# Fitting a helical minibinder to YecA

This site on YecA, an uncharacterized protein from Shigella flexneri, poses a problem of mixed chemistry. A strip of oily side chains runs between patches rich in glutamate, so a binder must cover a hydrophobic surface while accommodating the charges around it.

The target sequence: MKTGPLNESELEWLDDILTKYNTDHAILDVAELDGLLTAVLSSPQEIEPEQWLVAVWGGADYVPRWASEKEMTRFMNLAFQHMADTAERLNEFPEQFEPLFGLREVDGSELTIVEEWCFGYMRGVALSDWSTLPDSLKPALEAIALHGTEENFERVEKMSPEAFEESVDAIRLAALDLHAYWMAHPQEKAVQQPIKAEEKPGRNDPCPCGSGKKFKQCCLH

The starting binder, 65 residues long: MSEEEEDKELREEFFEEFDPSLDELEKKLGLSDKDKEKYRKSFKKFVDMMFDNVIEQYKRERRKQ

In silico complex, binder last:
């Protein structure tokens, strides 16, 4: 088995396989996979392969019926190789760590696409308990969450070009800071309590400010 | 050899294909020997979930040879 970073052909193959078996629940592309694996590697508790592999597909019900044993084997070996390479960069060579962002050409200009990576990262965060993250590091998590949650799409769309560029530049350092923190402060698994899924007011819910307007029309932010 | 023993042997051969990748990953993760065993057991659970469909295709291909 080869070690080190995946080459361009291997990354393209991963993109192709994620597309081939894509569902509404699965990781979309290799950028989102990289974000997921970066968060898994940064987790306060060990995330086991069953957990993060199922998370790639969005749940046990959505894991592919692989067309061949060779497809399954190659996917897992490339994912392990990439994860090992990313772990080495995060742990030993953080100056060489770069999030694998997407690129899109728009009107002759090249635009960095960070949403998939950040969505993958936030999926990885959800696999463990980050509730003990100190207030001093919450801005780092929010720097990634800004681009990795649907709640923030409108806010990001309204950013000035300068604010957007700063928000993109913040993602790499945020990921490095979060990884360094959790590696220095590993957390034991506590007795499980159900995660309360109390959602913020929905986009169509009445506004909590008492205006009588729908939340999206009054106070959505 | 019974079908049950053949199935067990094919699963073992299949999982051994991942040994080099898992060795490298476990090293980079800094896992203890106990945690390596736990990590591999977890991976095996994932592969076992999908394995019945894949191993039947594999057996059919071998019978044709």
């Amino acid at each position: 088995m080869k070690t080190g970073p995946l080459n361009e052909s291997e990354l393209e193959w991963l993109d192709d396989i994620l597309t081939k078996y894509n569902t509404d629940h699965a990781i979309l592309d290799v950028a989102e996979l990289d974000g997921l694996l970066t968060a898994v590697l940064s987790s306060p508790q060990e995330i086991e392969p069953e957990q993060w592999l199922v998370a790639v597909w969005g749940g046990a019900d959505y894991v592919p019926r692989w067309a061949s044993e060779k497809e399954m084997t190659r996917f897992m070996n490339l994912a392990f190789q990439h994860m090992a390479d990313t772990a080495e960069r995060l742990n030993e060579f953080p100056e060489q760590f770069e999030p694998l962002f997407g690129l899109r050409e728009v009107d002759g200009s090249e635009l960095t696409i960070v949403e998939e990576w950040c969505f993958g990262y936030m999926r990885g965060v959800a696999l463990s308990d980050w509730s003990t993250l100190p207030d001093s590091l919450k801005p780092a998590l929010e720097a990634i969450a800004l681009h990795g949650t649907e709640e923030n799409f409108e806010r990001v769309e309204k950013m000035s070009p300068e604010a957007f560029e700063e928000s993109v530049d913040a993602i790499r350092l945020a990921a490095l800071d979060l990884h360094a923190y959790w590696m220095a402060h590993p957390q034991e698994k506590a007795v499980q309590q159900p995660i309360k899924a109390e959602e913020k007011p929905g986009r169509n819910d009445p506004c909590p400010c008492g205006s009588g307007k729908k939340f999206k029309q009054c106070c959505l932010h | 050899m019974s079908e049950e023993e053949e199935d067990k042997e094919l699963r073992e051969e299949f999982f051994e294909e991942f040994d080099p990748s898992l060795d490298e990953l476990e090293k980079k993760l800094g896992l203890s020997d106990k945690d390596k065993e736990k990590y591999r057991k977890s991976f095996k659970k994932f592969v076992d979930m999908m394995f019945d469909n894949v191993i039947e295709q594999y057996k059919r291909e071998r019978r044709k040879q």

All structures here are predicted, and every verdict on binding is computed from their interfaces rather than measured. Each mutant is made from the current lead, initially the starting binder, and compared with it.

## The two helices and the hydrophobic strip

The first mutant changes F to Y at position 18, E to W at 24, K to H at 28 and F to L at 43. On binder helix 1, F18 touches target T73, M76 and N77, E24 meets target M1 and T3, and K28 pairs with target E88. On helix 2, F43 covers target P49, L53, M76 and F80.

It comes out far behind in the prediction. The binder shifts, W24 spreads over the target's N-terminus, the salt bridge disappears, and Y18 retains only target M76. The shift may reflect weaker anchoring at several points.

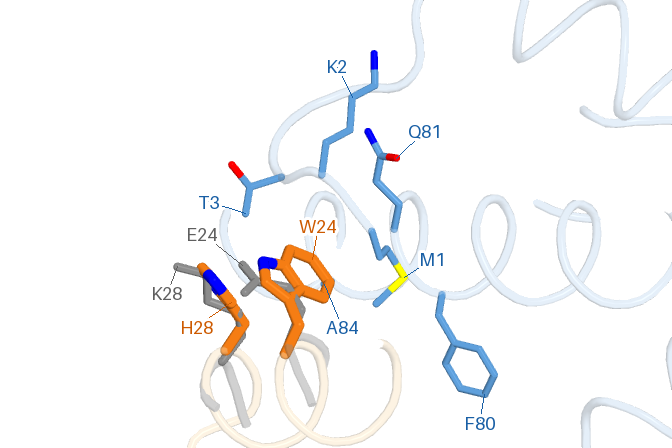
E to W at position 24 and K to H at 28 near target M1, T3 and A84, with binders overlaid, old side chains gray, new ones orange and target residues blue. In every panel, a dashed line is a polar contact in that particular model; the text follows the consensus of the predictions, so the two can differ.

Next come F to H at position 18, Y to M at 39, F to D at 43 and N to W at 53. Both phenylalanines touch target M76, Y39 hydrogen-bonds to target W52, and N53 grazes target R65. The set is computed to be strongly unfavorable, and the binder cannot be placed reliably. Burying aspartate's charge in the oily strip is probably costly.

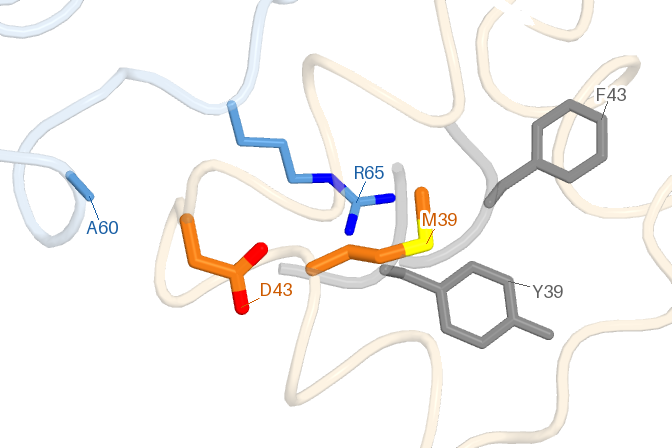
F to D at position 43 and Y to M at 39, overlaid, with target A60 and R65.

Another mutant makes E to D at position 17, L to F at 25, K to R at 38 and M to W at 50. Originally, E17 lies near target E69, L25 touches target F80, M83 and A84, K38 pairs with target E48, and M50 rests on target V63, W66 and M72. It probably falls behind in the prediction. W50 adds a hydrogen bond to the target's P64 backbone and R38 pairs with target E46, so the contacts offer no clear explanation.

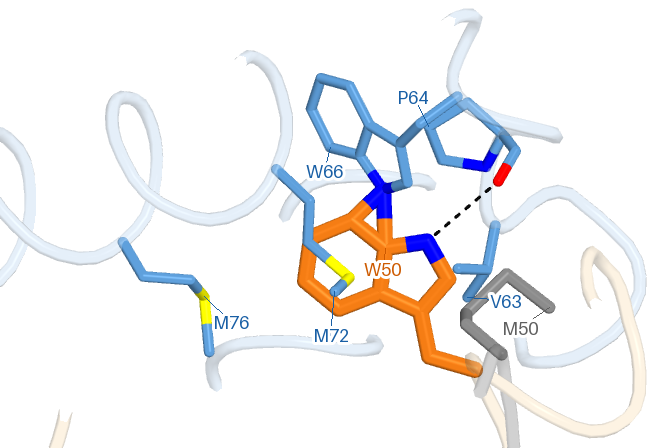
M to W at position 50 among target V63, P64, W66 and M72.

The following set is P to E at position 20, K to I at 28, S to F at 42 and F to I at 46. P20 brushes target M1, K28 pairs with target E88, S42 hydrogen-bonds to the target's E50 backbone, and F46 spans target E50, L53, V54, V63 and M76. The prediction puts it far behind, with no dependable pose. Removing polar links along with a broadly packed ring may be responsible.

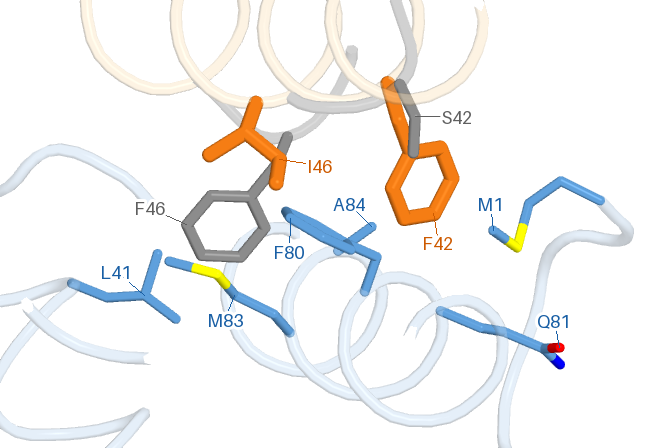
F to I at position 46 and S to F at 42, overlaid, with target L41, F80 and M83.

## Around the target's R65 loop

This mutant has L to Y at position 22, Y to M at 39, M to I at 50 and N to Y at 53. The old residues meet target F80, W52, V63 and, faintly, R65, respectively. It is computed to be very unfavorable. Although Y53 gains a hydrogen bond to target R65, M39 loses the one to target W52, a plausible part of the cost.

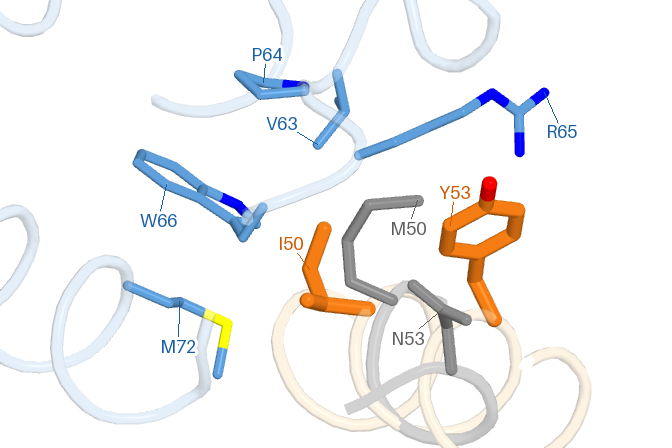
M to I at position 50 and N to Y at 53 beside target V63, R65 and W66.

Along helix 2 come K to R at position 45, V to N at 54 and Q to D at 57. K45 leans on target E50, V54 touches target E69, and Q57 skims target W66 through S68.

This mutant comes out ahead in the prediction and becomes the current lead. R45 forms salt bridges with target E48 and E50, while K38 gives up its own. D57 pairs with target R65, and N54 rests against that arginine. Better charge matching is the likely benefit, though no substitution is tested alone.

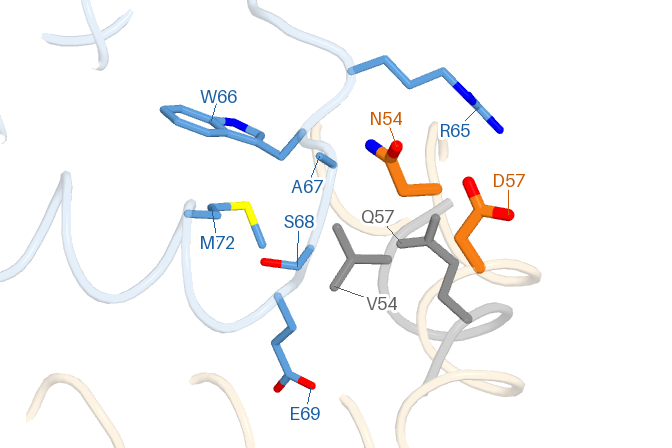
V to N at position 54 and Q to D at 57 near target R65, W66 and E69.

Onto that lead go F to V at position 14, F to P at 18, N to W at 53 and E to L at 61. F14 touches target E69 and M72, F18 sits on the strip, N53 has a backbone hydrogen bond with target R65, and E61 bonds to the target's E69 backbone. The result lands far behind in the prediction, its placement uncertain. Proline plausibly disrupts helix 1 as well as removing the ring at 18.

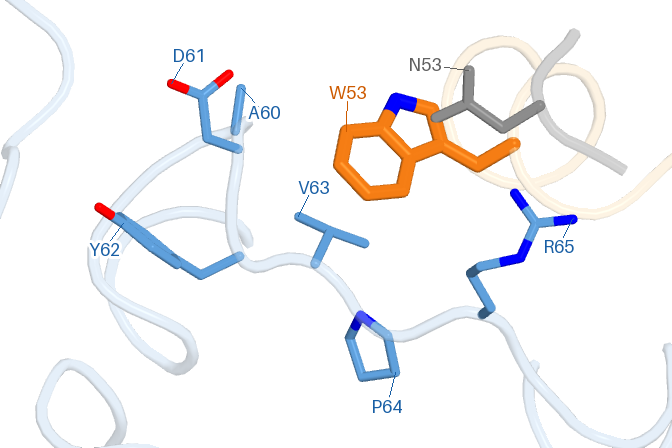
N to W at position 53 with the target stretch from A60 to R65.

The next mutant carries F to I at position 46, N to Q at 54, E to R at 61 and R to H at 62. F46 covers the patch around target L53, N54 touches target R65, and E61 and R62 both engage target E69. The combination is computed to be unfavorable. R61 takes over the salt bridge that H62 loses, but I46 no longer reaches target V54, V63 or M76, suggesting an underfilled patch.

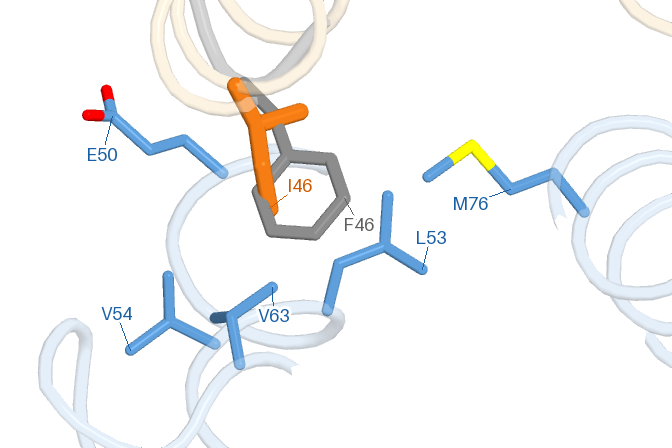
F to I at position 46 against target L53, V54, V63 and M76.

## The F80 patch and its acidic borders

Here the substitutions are P to M at position 20, L to F at 25, S to I at 42 and M to F at 50. In the lead, P20 touches target M1, L25 meets target F80, S42 hydrogen-bonds to target E48 and E50, and M50 contacts target V63, M72 and M76. The mutant trails far behind in the prediction and lacks a trustworthy pose. Added bulk may prevent the helices from seating together.

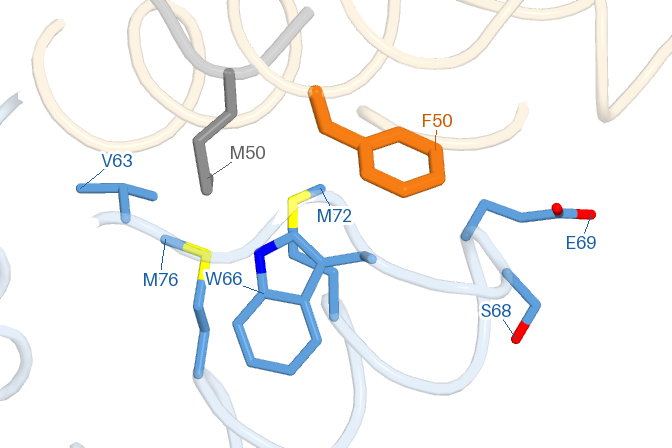
M to F at position 50 near target V63, W66, M72 and M76.

Another combines F to L at position 14, E to A at 17, S to Y at 42 and F to I at 43. F14 and E17 lie by target E69, S42 bonds to target E48 and E50, and F43 covers the strip's center.

The prediction is about level, so the lead stays. I43 lets go of target L53 and M76, Y42 still bonds to target E48, and A17 removes a negative charge near target E69. Relieved repulsion might offset lost packing.

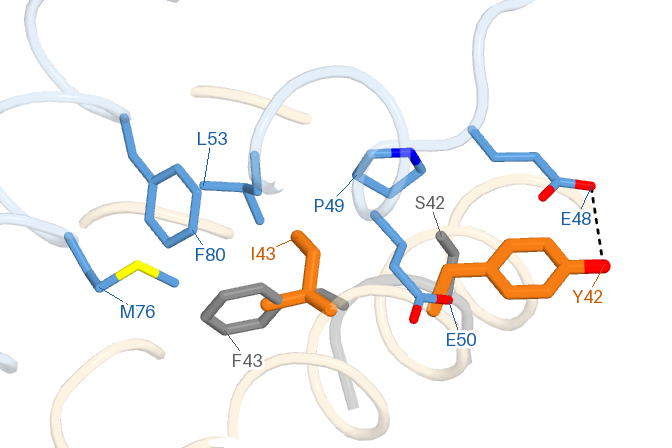
F to I at position 43 and S to Y at 42 by target E48, P49 and F80.

On helix 1 come P to Y at position 20, L to F at 22 and K to R at 28, replacing residues that touch target M1, F80 and E88, respectively. This is computed to be unfavorable. Y20 reaches target F80, Q81 and A84, and R28 pairs with target E88 and E92. These richer contacts do not explain the decline.

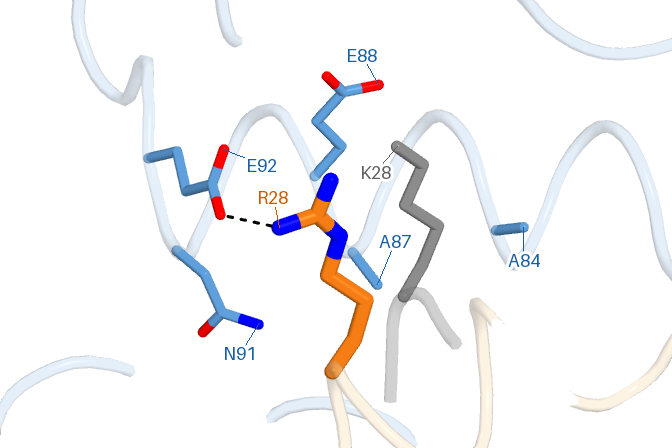
K to R at position 28 beside target E88, N91 and E92.

A further mutant makes F to R at position 18, K to Y at 28, R to Y at 45 and Y to H at 58. F18 lies on the strip, K28 and R45 pair with target glutamates, and Y58 touches target E69 and M72. It comes out far behind in the prediction, with no settled placement. Losing salt bridges while putting charge against the strip is a likely cause.

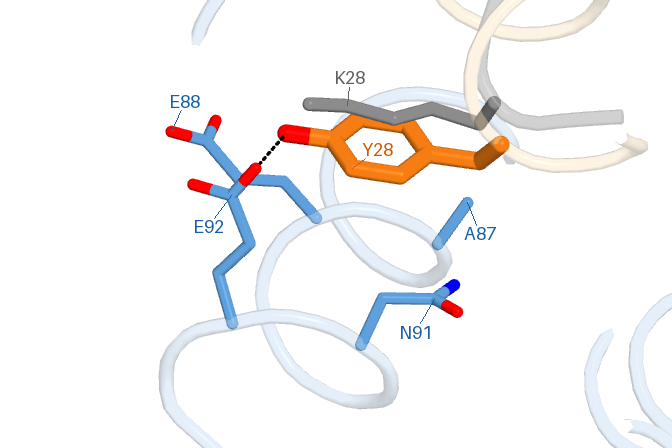
K to Y at position 28, overlaid, near target A87, E88 and E92.

## Along helix 2, from target E48 to M72

Now the substitutions are D to N at position 23, E to N at 24, V to L at 47 and Y to F at 58. D23 and V47 have no consistent partner, E24 touches target T3, and Y58 rests on target E69 and M72.

Computed to be favorable, this becomes the current lead. F58 extends its contacts to target W66 and S68, and N24 adds target M1. Dropping the hydroxyl may let the ring settle closer, and shedding negative charges may suit this acidic surface.

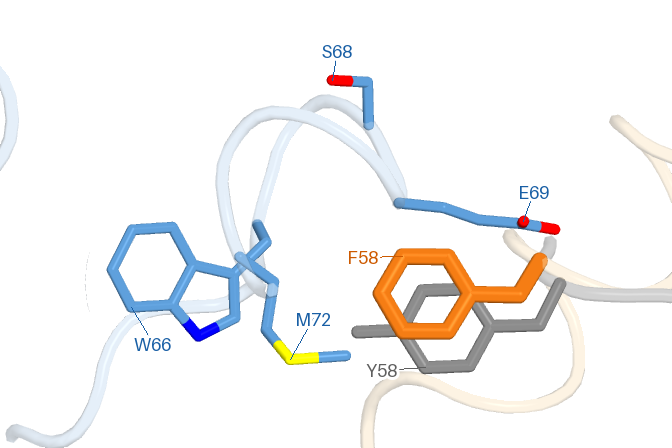
Y to F at position 58 among target W66, S68, E69 and M72.

That lead receives N to Q at position 24, S to H at 42, N to Y at 53 and R to H at 62. N24 touches target M1 and T3, S42 bonds to the target's E50 backbone, N53 grazes target R65, and R62 pairs with target E69. The prediction places the mutant behind. Y53 gains hydrogen bonds, but losing the serine's bond and the arginine's salt bridge may outweigh them.

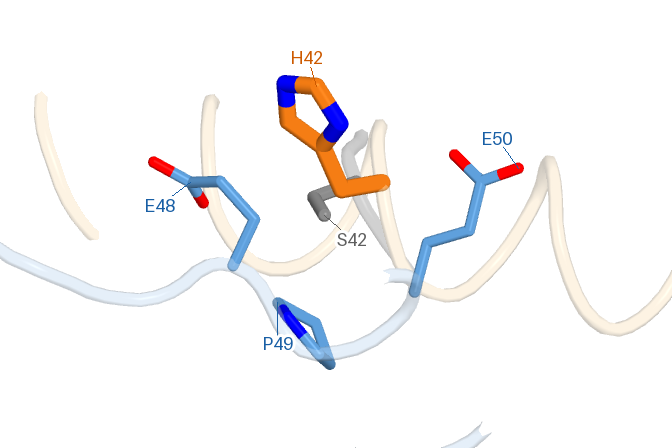
S to H at position 42 next to target E48, P49 and E50.

Next are P to Y at position 20, F to K at 46 and M to F at 50. P20 touches target M1, while F46 and M50 share target V63 and M76. The set is computed to be strongly unfavorable. K46 makes only glancing contact, and F50 leaves both shared partners. A charged lysine is probably a poor cover for this hydrophobic patch.

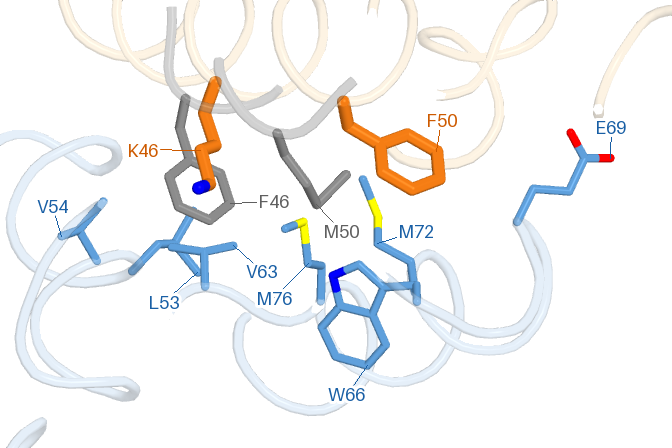
M to F at position 50 and F to K at 46 near target L53, V63, W66 and M76.

Another mutant brings Y to V at position 39, S to Y at 42, M to V at 50 and N to F at 54. Y39, S42 and N54 hydrogen-bond to target W52, E50 and W66, respectively, and M50 spans target V63, W66, M72 and M76. It comes out behind in the prediction. F54 packs broadly, but V50 keeps only target V63 and those hydrogen bonds vanish, possibly loosening helix 2.

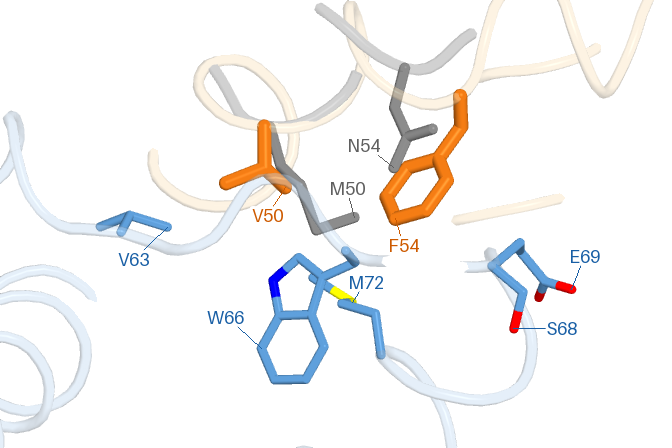
N to F at position 54 and M to V at 50, overlaid, with target V63, W66 and M72.

Across both helices come F to V at position 14, E to L at 17, K to S at 36 and M to T at 50. F14 touches target E69, M72 and T73, E17 grazes target T73 and N77, K36 has no regular partner, and M50 reaches from target V63 to M76.

This mutant edges slightly ahead in the prediction and becomes the current lead. V14 keeps only target E69 and T50 only target M72, while L17 settles on target T73 and L47 reaches target M72. The new packing may compensate for the smaller side chains.

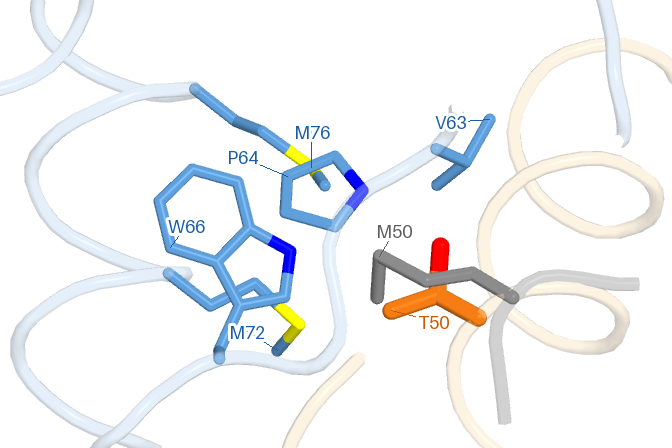
M to T at position 50 near target V63, W66, M72 and M76.

## The whole interface

The best design overall is this lead: MSEEEEDKELREEVFELFDPSLNNLEKKLGLSDKDSEKYRKSFKRFLDMTFDNNIEDFKRERRKQ

It comes out far ahead of the starting binder in the prediction, with a confidently modelled interface.

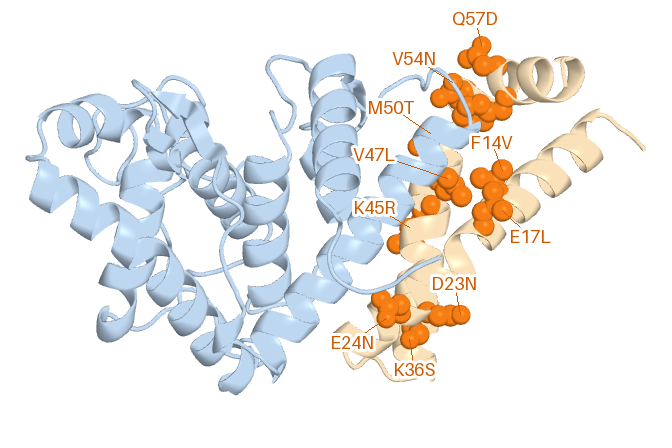
The final complex, with the target pale blue, the binder pale orange and side chains that differ from the start as orange spheres.

Because substitutions always come in groups, the preferences of single positions remain inferences. The predictions favor a hydrophobic center, with binder F18 over target M76 and F80, F46 over target L53, V54 and V63, and leucines at 22 and 25 beside target F80. Every mutant replacing F18 or F46 falls behind. Binder positions 14, 43 and 50 appear more forgiving, accepting valine, isoleucine and threonine, respectively, in suitable company.

At the edges, the predictions favor complementary charges: binder K28 with target E88, R45 with target E48 and E50, D57 with target R65, and R62 with target E69. They also favor binder Y39 hydrogen-bonding to target W52, a phenylalanine at 58, and neutral replacements for the acids at 17, 23 and 24. Small polar residues at binder positions 42 and 54 can bond to the target's backbone.

The changes to avoid, on this computed evidence, are charges at binder positions 18, 43 or 46, proline at 18, and aromatic bulk at 20, 50 or 53, even where that bulk makes new contacts.